# Antibody recognition of a bacterial PqqA binding protein

The target, PqqA binding protein: MAERLTMEDVPALARHFRLQWEEAQQAWVLLYPEGMVRLSPSAAEIMRRVNGATSVGGIMEELERAFPGADLRPDVMAFLEVAYERGWIRKKGG

The starting antibody Fv, numbered sequentially along each chain: VH: EVQLVQSGAEVKKPGASVKVSCKASGYLYLLFETHWVRQAPGQGLEWIGGISPLDRFKKYRRKFQGRVTMTADTSTSTVYMELSSLRSEDTAVYYCTREDTFDDEYPFFYWGQGTLVTVSS VL: DVQVTQSPSSLSASVGDRVTITCRSSQSVSNRYGNNYLSWYLHKPGKAPQLLIYGASNRASGVPDRFSGSGSGTDFTLTISSLQPEDFATYYCLQDYYIPLTFGQGTKVEIK

This is the structural model for those sequences.
Amino acid sequence: MAERLTMEDVPALARHFRLQWEEAQQAWVLLYPEGMVRLSPSAAEIMRRVNGATSVGGIMEELERAFPGADLRPDVMAFLEVAYERGWIRKKGG
Amino acid sequence: EVQLVQSGAEVKKPGASVKVSCKASGYLYLLFETHWVRQAPGQGLEWIGGISPLDRFKKYRRKFQGRVTMTADTSTSTVYMELSSLRSEDTAVYYCTREDTFDDEYPFFYWGQGTLVTVSS
Amino acid sequence: DVQVTQSPSSLSASVGDRVTITCRSSQSVSNRYGNNYLSWYLHKPGKAPQLLIYGASNRASGVPDRFSGSGSGTDFTLTISSLQPEDFATYYCLQDYYIPLTFGQGTKVEIK
């Protein structure tokens, strides 16, 4: 996956991926047919805003409002690009 | 290459505080959670606590609750652990380590070099 | 808190021996999807711990084939198929299913 995300891209969960709260682990998990990934609290904050309707830029604005005082943009972009490379998210229309 | 570099050794008296730093290379701060593990002389490894990059989760082992504070400086990719009301049994090597936020079965791969904290009268 | 008990606490062995270390948790550290939150570390004096095995059975990057892990639920095993001189160290298992994260007490592997 060499293609990069832009601020205008609208990410969505990849096909057959689901985000679910797991009460036993007190954590959000990303479910797919062959397994699951337990998300860290920070990863969950980002992934819960991946909804196929909010652009990368919009997600950054939401996170900046929720967690003021930190320069989050480079790290959020890096996180989303890794998620894209791993096939957890896709570009809407892609 | 990913590296965690910790601050240098400290010698403290009982009742004092110590603040140990852990600097990660690069800008990928949100990709990793930072945890602290210590080893006292003749003892095994002991988890102290961890901090999520967005400061949303700070989890401390109960015995350290009230004495430990973990903070982060996003501009320098540095996490700090401060331990107050030091006792002689807090003499240990303190390690920072990080957990990949994407692979919850792949825990502590990267470790700092360790910081010796000596608490003596 | 989840108690994690290693066995044996120490052992003496010769180069070439097969070494087996067990780790038992007081509660299951496997989730309902089959993920195992149990890892193994090697620790030598003056060095940081080194991850050997994660997810009960997966070798970390750079770890030789002689190291293997198995188990699920509450019972886990680390095996060194043919002990080498550099393997004399203390070994720890770690559970990270429950908070607080808990290490086993350690197994010291010494040269005979």

All structures and binding effects described here were predicted by computation, and none is an experimental observation.

## 1. Neighbours in CDR-H3

The first design combined H:p.Thr101Ser and H:p.Phe102Tyr (H: and L: mark the antibody's heavy and light chains; target residues have no prefix). The threonine had touched Ser40, and the phenylalanine Phe79, Val82, Arg86 and Trp88. The predicted effect was neutral, so the starting Fv remained the parent, the best design so far. Serine made no stable contact and tyrosine kept only Phe79 and Val82, losses that were apparently tolerable.

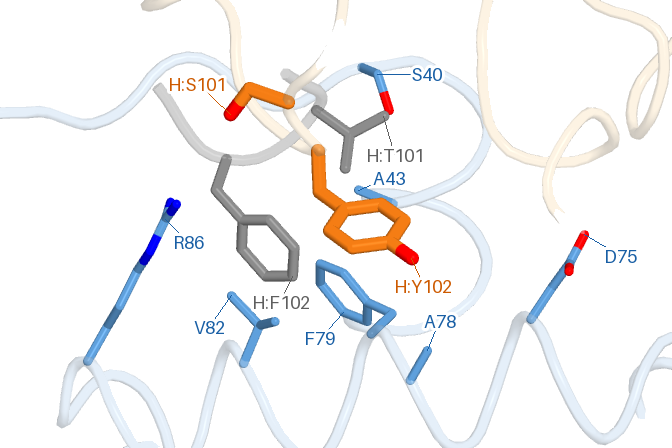
H:p.Thr101Ser and H:p.Phe102Tyr near Ser40, Phe79 and Val82, with old side chains gray, new ones orange and target residues blue. The close-ups each come from a single predicted structure, whose polar contacts are dashed; the description keeps to bonds found in a majority of the models.

## 2. Replacements across both chains

This design carried H:p.Tyr29Arg, H:p.Glu33Asp, H:p.Leu54Arg and L:p.Tyr37Ile. In the parent, H:Tyr29 made a backbone hydrogen bond to Asp75, H:Glu33 touched Pro41, H:Leu54 lay against Ser42, Phe67 and Leu72, and L:Tyr37 met Gln25 and Arg38. The predicted effect was strongly negative. No reliable binding arrangement emerged. Placing a charge against nonpolar Phe67 and Leu72 was one possible cause.

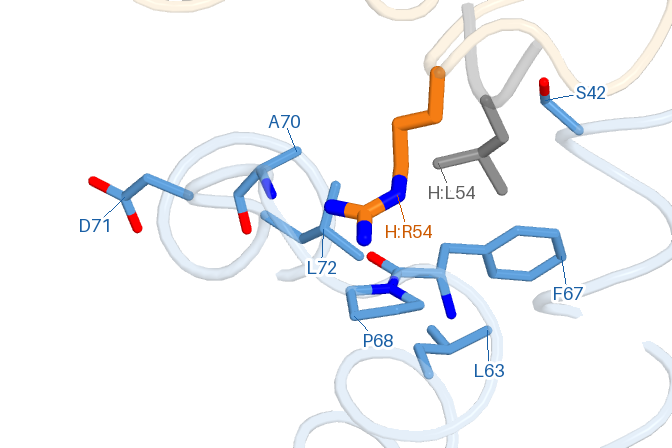
H:p.Leu54Arg overlaid on the parent's pose, near Ser42, Phe67 and Leu72.

## 3. A pair in CDR-H2

H:p.Ser52Leu and H:p.Leu54Gln replaced a serine that touched Pro41 and hydrogen-bonded to Ser42, and the leucine beside Phe67. Together they had a strongly negative predicted effect, leaving the antibody's placement uncertain. Leucine lacks serine's hydroxyl and glutamine is polar, so either may have mismatched its surroundings.

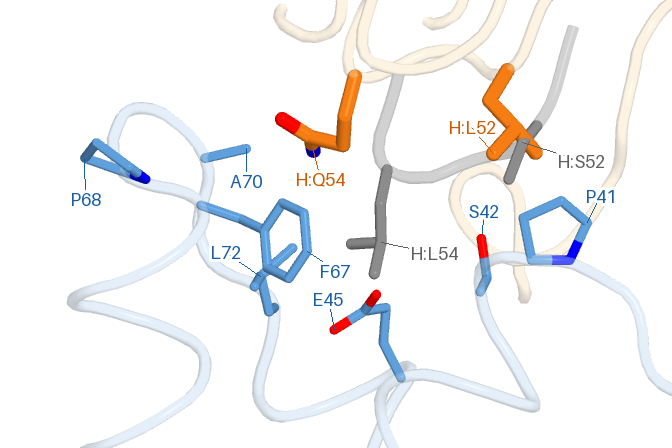
H:p.Ser52Leu and H:p.Leu54Gln beside Pro41, Ser42 and Phe67.

## 4. An arginine in CDR-H2

H:p.Arg56His changed a residue with no persistent target contact. The predicted effect was neutral. Histidine made none either, suggesting that this position contributed little to recognition.

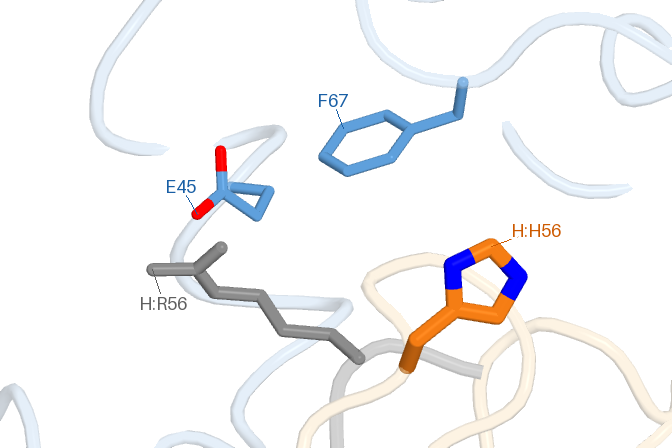
H:p.Arg56His with Glu45 and Phe67.

## 5. CDR-H1 and CDR-H2 together

H:p.Leu30Arg, H:p.Glu33Ile, H:p.Leu54Gln and H:p.Phe57Val came together. H:Leu30 had engaged Asp75, H:Glu33 and H:Phe57 had touched Pro41, and H:Leu54 had met Ser42, Phe67 and Leu72. A large negative effect was predicted, and the complex could not be modelled confidently. Lost nonpolar packing was plausible, although no single replacement could be blamed.

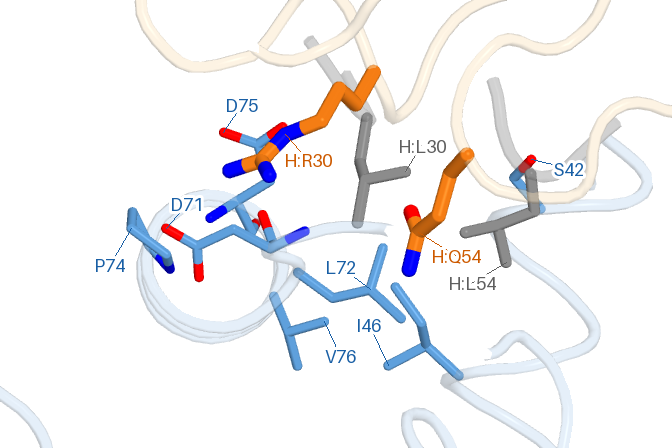
H:p.Leu30Arg and H:p.Leu54Gln overlaid on the parent's pose, near Ser42, Leu72 and Asp75.

## 6. A leucine in CDR-H1

H:p.Leu31Val shortened a side chain resting on Phe79. The predicted effect was positive, and this design became the parent. Valine kept Phe79 and added a backbone hydrogen bond to Ser40. Elsewhere, H:Leu28 gained packing against Ala78 and Phe79, and H:Ser52 bonded to the backbone of Ser42. The compact, β-branched residue probably let the loop settle closer, bringing other groups into reach.

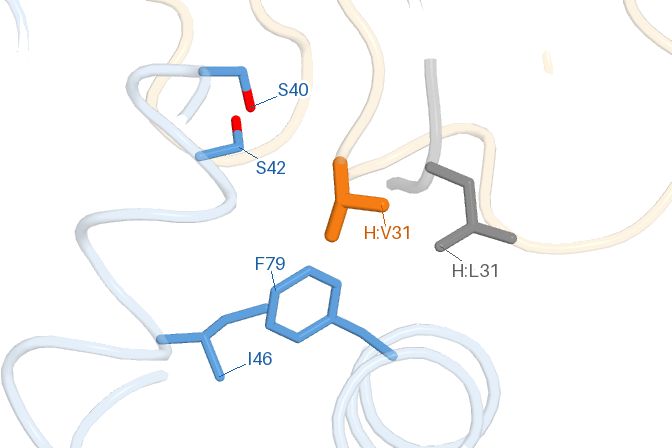
H:p.Leu31Val near Ser40 and Phe79, with the earlier antibody overlaid on the variant's pose.

## 7. Light-chain tyrosines

L:p.Tyr37Thr replaced a ring lying against Gln25 and Arg38, and L:p.Tyr97His one against Ala24 and Gln25. The predicted effect was strongly negative, with no dependable pose. Tyrosine's broad face can support long polar side chains, and the smaller residues may have offered too little surface.

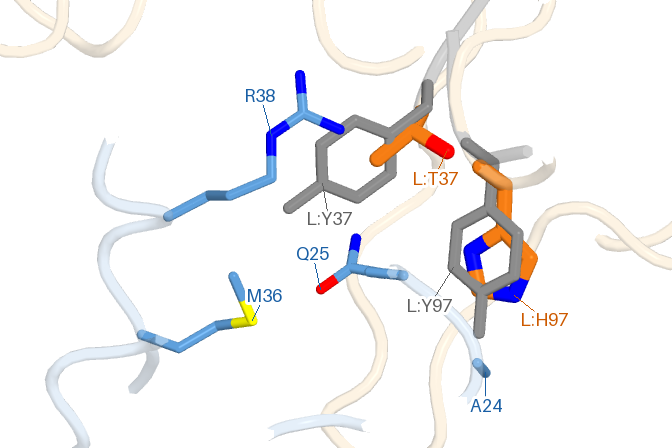
L:p.Tyr37Thr and L:p.Tyr97His near Ala24, Gln25 and Arg38.

## 8. The first loop of each chain

The replacements were H:p.Leu30Gly, H:p.Val31Ile, H:p.Glu33Asp and L:p.Tyr33Val. Between them, the heavy-chain residues had contacted Ser40, Pro41, Ser42, Leu72, Asp75 and Phe79. L:Tyr33 had hydrogen-bonded to Gln20 and Glu22 and touched target Leu31 and Met36.

The predicted effect was negative. Glycine lost Leu72 and the Ser42 bond, isoleucine lacked the Ser40 bond, valine lost tyrosine's hydrogen bonds and Leu31, and H:Leu28 left Phe79. Gains, including a bond from H:Asp33 to Ser42, apparently did not compensate.

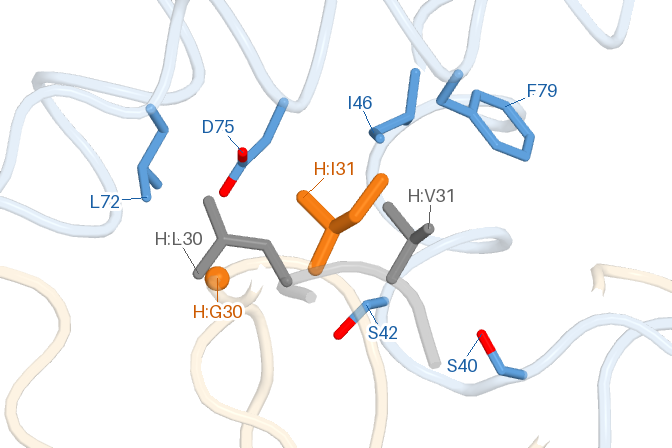
H:p.Leu30Gly and H:p.Val31Ile near Ser40, Leu72, Asp75 and Phe79.

## 9. The third loop of each chain

H:p.Phe102Tyr was paired with L:p.Tyr97Gln. H:Phe102 had nestled among Phe79, Val82, Ala83, Arg86 and Trp88, while L:Tyr97 covered Ala24 and Gln25. The pair's predicted effect was negative. The new tyrosine lost Ala83 and Trp88, and glutamine only grazed the target. Because H:Tyr102 had been tolerated in design 1, glutamine was the likelier cause, though the parents differed.

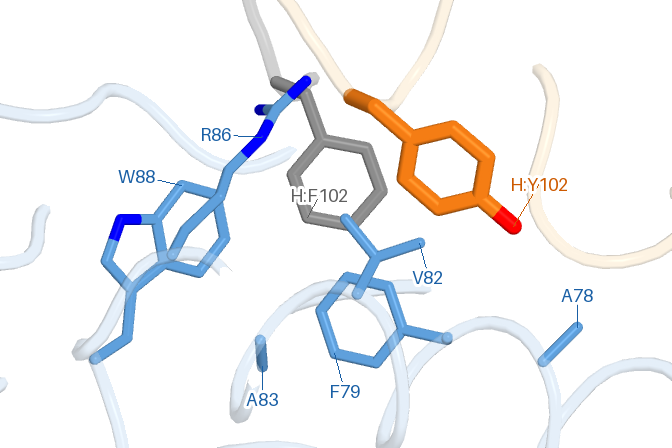
H:p.Phe102Tyr among Phe79, Val82, Arg86 and Trp88.

## 10. CDR-H1, CDR-H2 and CDR-L1

This design introduced H:p.Leu28Phe, H:p.Leu54Thr, L:p.Asn31Phe and L:p.Tyr37Arg. H:Leu28 had touched Ala78 and Phe79, and H:Leu54 Ser42, Phe67 and Leu72. L:Asn31 had brushed Gln25 and Met36, while L:Tyr37 met Gln25 and Arg38. The predicted effect proved strongly negative, and no trustworthy pose resulted. Threonine's shorter reach or repulsion between the new arginine and Arg38 may have contributed.

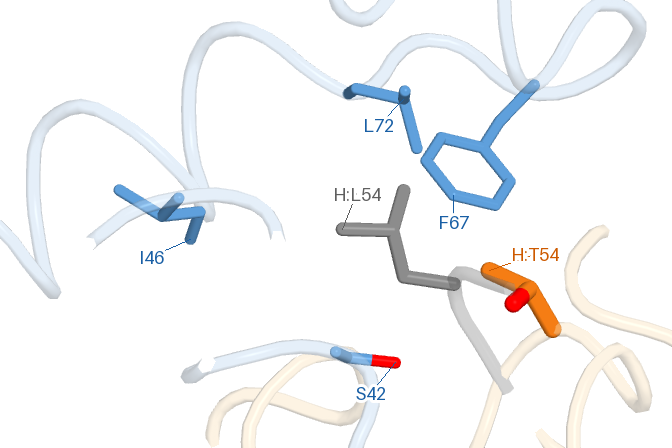
H:p.Leu54Thr beside Ser42, Ile46, Phe67 and Leu72.

## 11. An acid and an aromatic ring

H:p.Glu105Asp shortened a residue without stable contacts, and L:p.Tyr33Phe removed the hydroxyl from a residue bonded to Gln20 and Glu22. A positive effect was predicted, and both replacements passed into the parent. Aspartate remained disengaged. Phenylalanine gave up the hydrogen bonds but kept target Leu31 and Met36 and added Glu34 and Gly35. Broader packing may have outweighed bonds for which water competes, although neither replacement was tested alone.

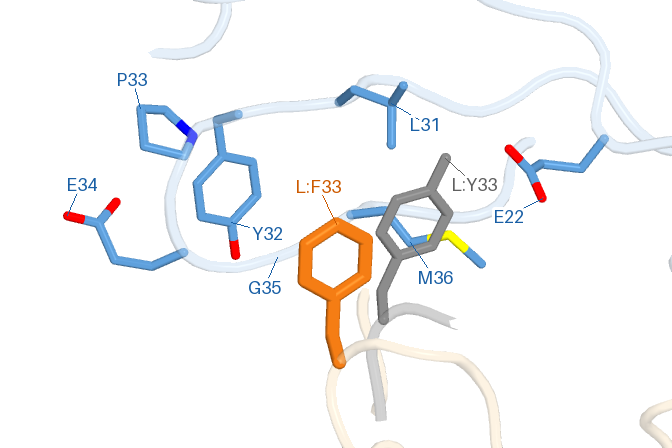
L:p.Tyr33Phe beside target Leu31, Glu34, Gly35 and Met36.

## 12. A leucine and three rings

H:p.Leu30Tyr, H:p.Phe102Asp, L:p.Tyr37Thr and L:p.Tyr97Ile were combined. The leucine had packed against Leu72 and Asp75, the phenylalanine against Phe79 and Trp88, and the tyrosines around Gln25. The predicted effect was strongly negative, with the binding geometry unresolved. A carboxylate facing aromatic residues and the loss of both light-chain rings were plausible liabilities.

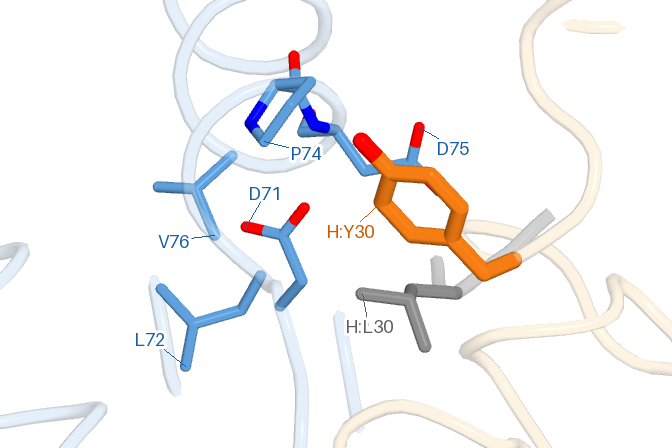
H:p.Leu30Tyr overlaid on the parent's pose, near Leu72 and Asp75.

## 13. Replacements in four loops

The design comprised H:p.Glu33Met, H:p.Phe102Pro, L:p.Asn35Lys and L:p.Tyr97Phe. H:Glu33 had touched Ser40 and Pro41, H:Phe102 Phe79 and Trp88, and L:Tyr97 Ala24 and Gln25; L:Asn35 had no lasting partner.

The predicted effect was positive, making this the parent. Methionine kept Pro41, proline reached Phe79, Val82 and Trp88, phenylalanine preserved tyrosine's contacts, and lysine stayed free. An uncharged neighbour may have suited Pro41, and proline may have stiffened its loop, but individual contributions could not be separated.

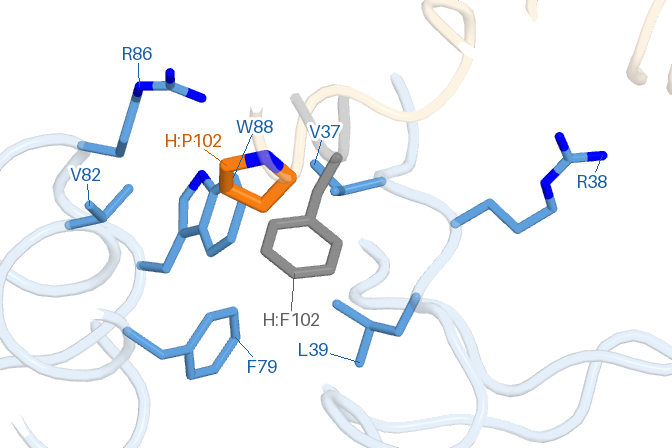
H:p.Phe102Pro near Phe79, Val82 and Trp88.

## 14. CDR-H1 and CDR-H3 together

H:p.Tyr27Val, H:p.Tyr29Lys, H:p.Met33Thr and H:p.Pro102Tyr altered residues touching, respectively, Ala78, Asp75 (faintly), Pro41 and the patch around Trp88. The predicted effect was neutral, and the parent stood. Valine lost Ala78, lysine and threonine made only glancing contacts, and tyrosine missed Trp88. The contacts did not explain why these losses cost so little.

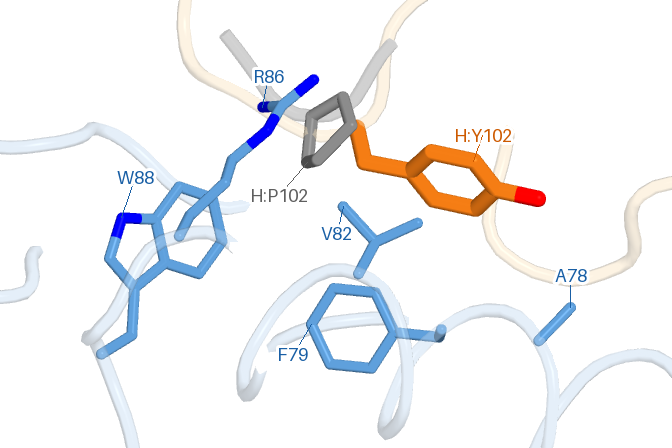
H:p.Pro102Tyr with Phe79, Val82 and Trp88.

## 15. A valine and a lysine

H:p.Val31Ile enlarged a residue bonded to Ser40 and touching Ala43 and Phe79, while L:p.Lys35Asn reverted one without stable contacts. With a neutral predicted effect, neither was retained. Isoleucine preserved valine's contacts and added Asp75, and asparagine skimmed Met36. Either β-branched residue seemed to fit this parent.

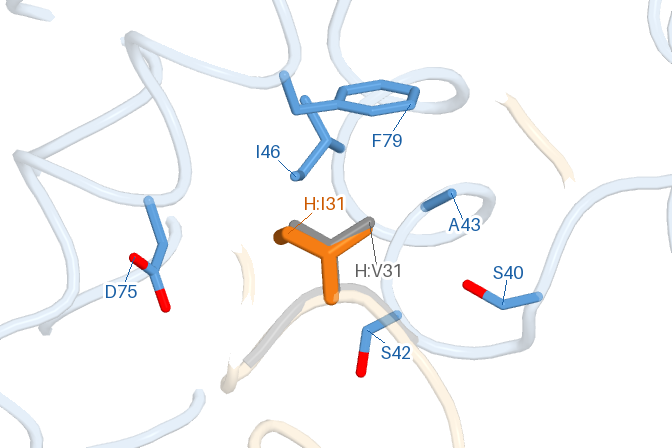
H:p.Val31Ile near Ser40, Ala43, Asp75 and Phe79.

## 16. Nonpolar residues in CDR-H1

H:p.Leu28Ile and H:p.Val31Phe changed residues that both touched Phe79, with backbone hydrogen bonds to Asp75 and Ser40, respectively. The predicted effect was negative. Isoleucine retained only Ala78, phenylalanine traded Ala43 for Ser42 and Asp75, and framework H:Thr74 left Ala70. The ring's bulk or isoleucine's branching may have displaced the loop.

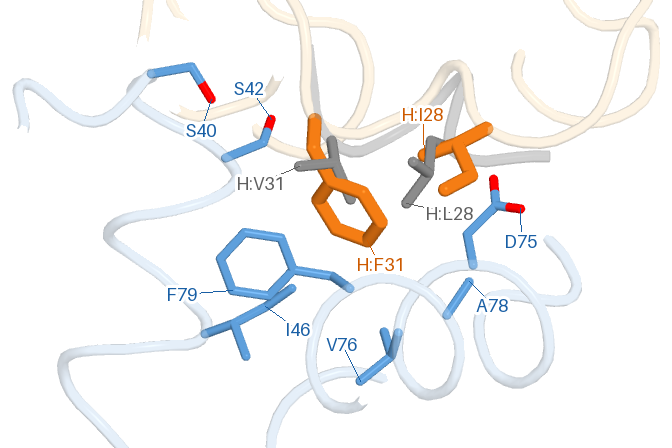
H:p.Leu28Ile and H:p.Val31Phe near Asp75, Ala78 and Phe79.

## 17. A threonine in CDR-H3

H:p.Thr101Gly removed a side chain that scarcely reached Arg86. Its predicted effect was neutral, leaving the parent unchanged. Glycine made no stable contact and H:Tyr27 lost Ala78, suggesting that both interactions were dispensable.

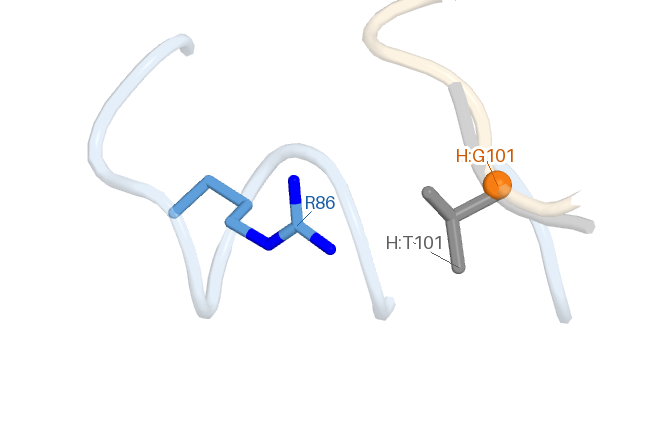
H:p.Thr101Gly beside Arg86.

## What the predictions favored

Design 13 was best overall, with a strongly positive predicted effect relative to the start. It carried H:p.Leu31Val, H:p.Glu33Met, H:p.Phe102Pro, H:p.Glu105Asp, L:p.Tyr33Phe, L:p.Asn35Lys and L:p.Tyr97Phe.

Its sequence: VH: EVQLVQSGAEVKKPGASVKVSCKASGYLYLVFMTHWVRQAPGQGLEWIGGISPLDRFKKYRRKFQGRVTMTADTSTSTVYMELSSLRSEDTAVYYCTREDTPDDDYPFFYWGQGTLVTVSS VL: DVQVTQSPSSLSASVGDRVTITCRSSQSVSNRFGKNYLSWYLHKPGKAPQLLIYGASNRASGVPDRFSGSGSGTDFTLTISSLQPEDFATYYCLQDFYIPLTFGQGTKVEIK

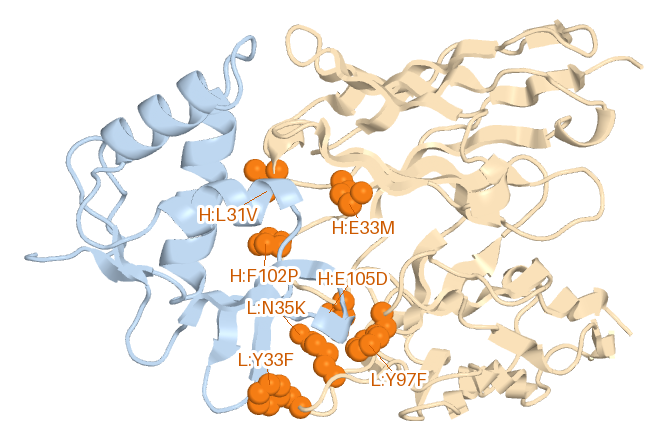
The final complex, with the target pale blue, the antibody pale orange and side chains differing from the start as orange spheres.

The predictions favored nonpolar packing around hydrogen bonds to Ser40, Ser42 and Asp75. The clearest preference was for compact H:Val31 against Phe79, the only improvement isolated. Around it, the favored interface kept H:Leu28 on Phe79, H:Leu30 and H:Leu54 on Leu72, and small, polar H:Ser52 at Ser42. H:Met33 met Pro41 and H:Pro102 reached Trp88, though both positions tolerated alternatives.

On the light chain, aromatic rings were favored: L:Phe33 against Met36, and L:Tyr37 and L:Phe97 around Gln25. Modelled salt bridges joined H:Asp103 to Arg86, L:Asp96 to Arg38 and L:Arg32 to Glu22.

On evidence from combined replacements, the predictions argued against polar or charged substitutes for H:Leu54, removing the ring of L:Tyr37 or L:Phe97, replacing H:Leu30, and putting a bulky ring in place of H:Val31.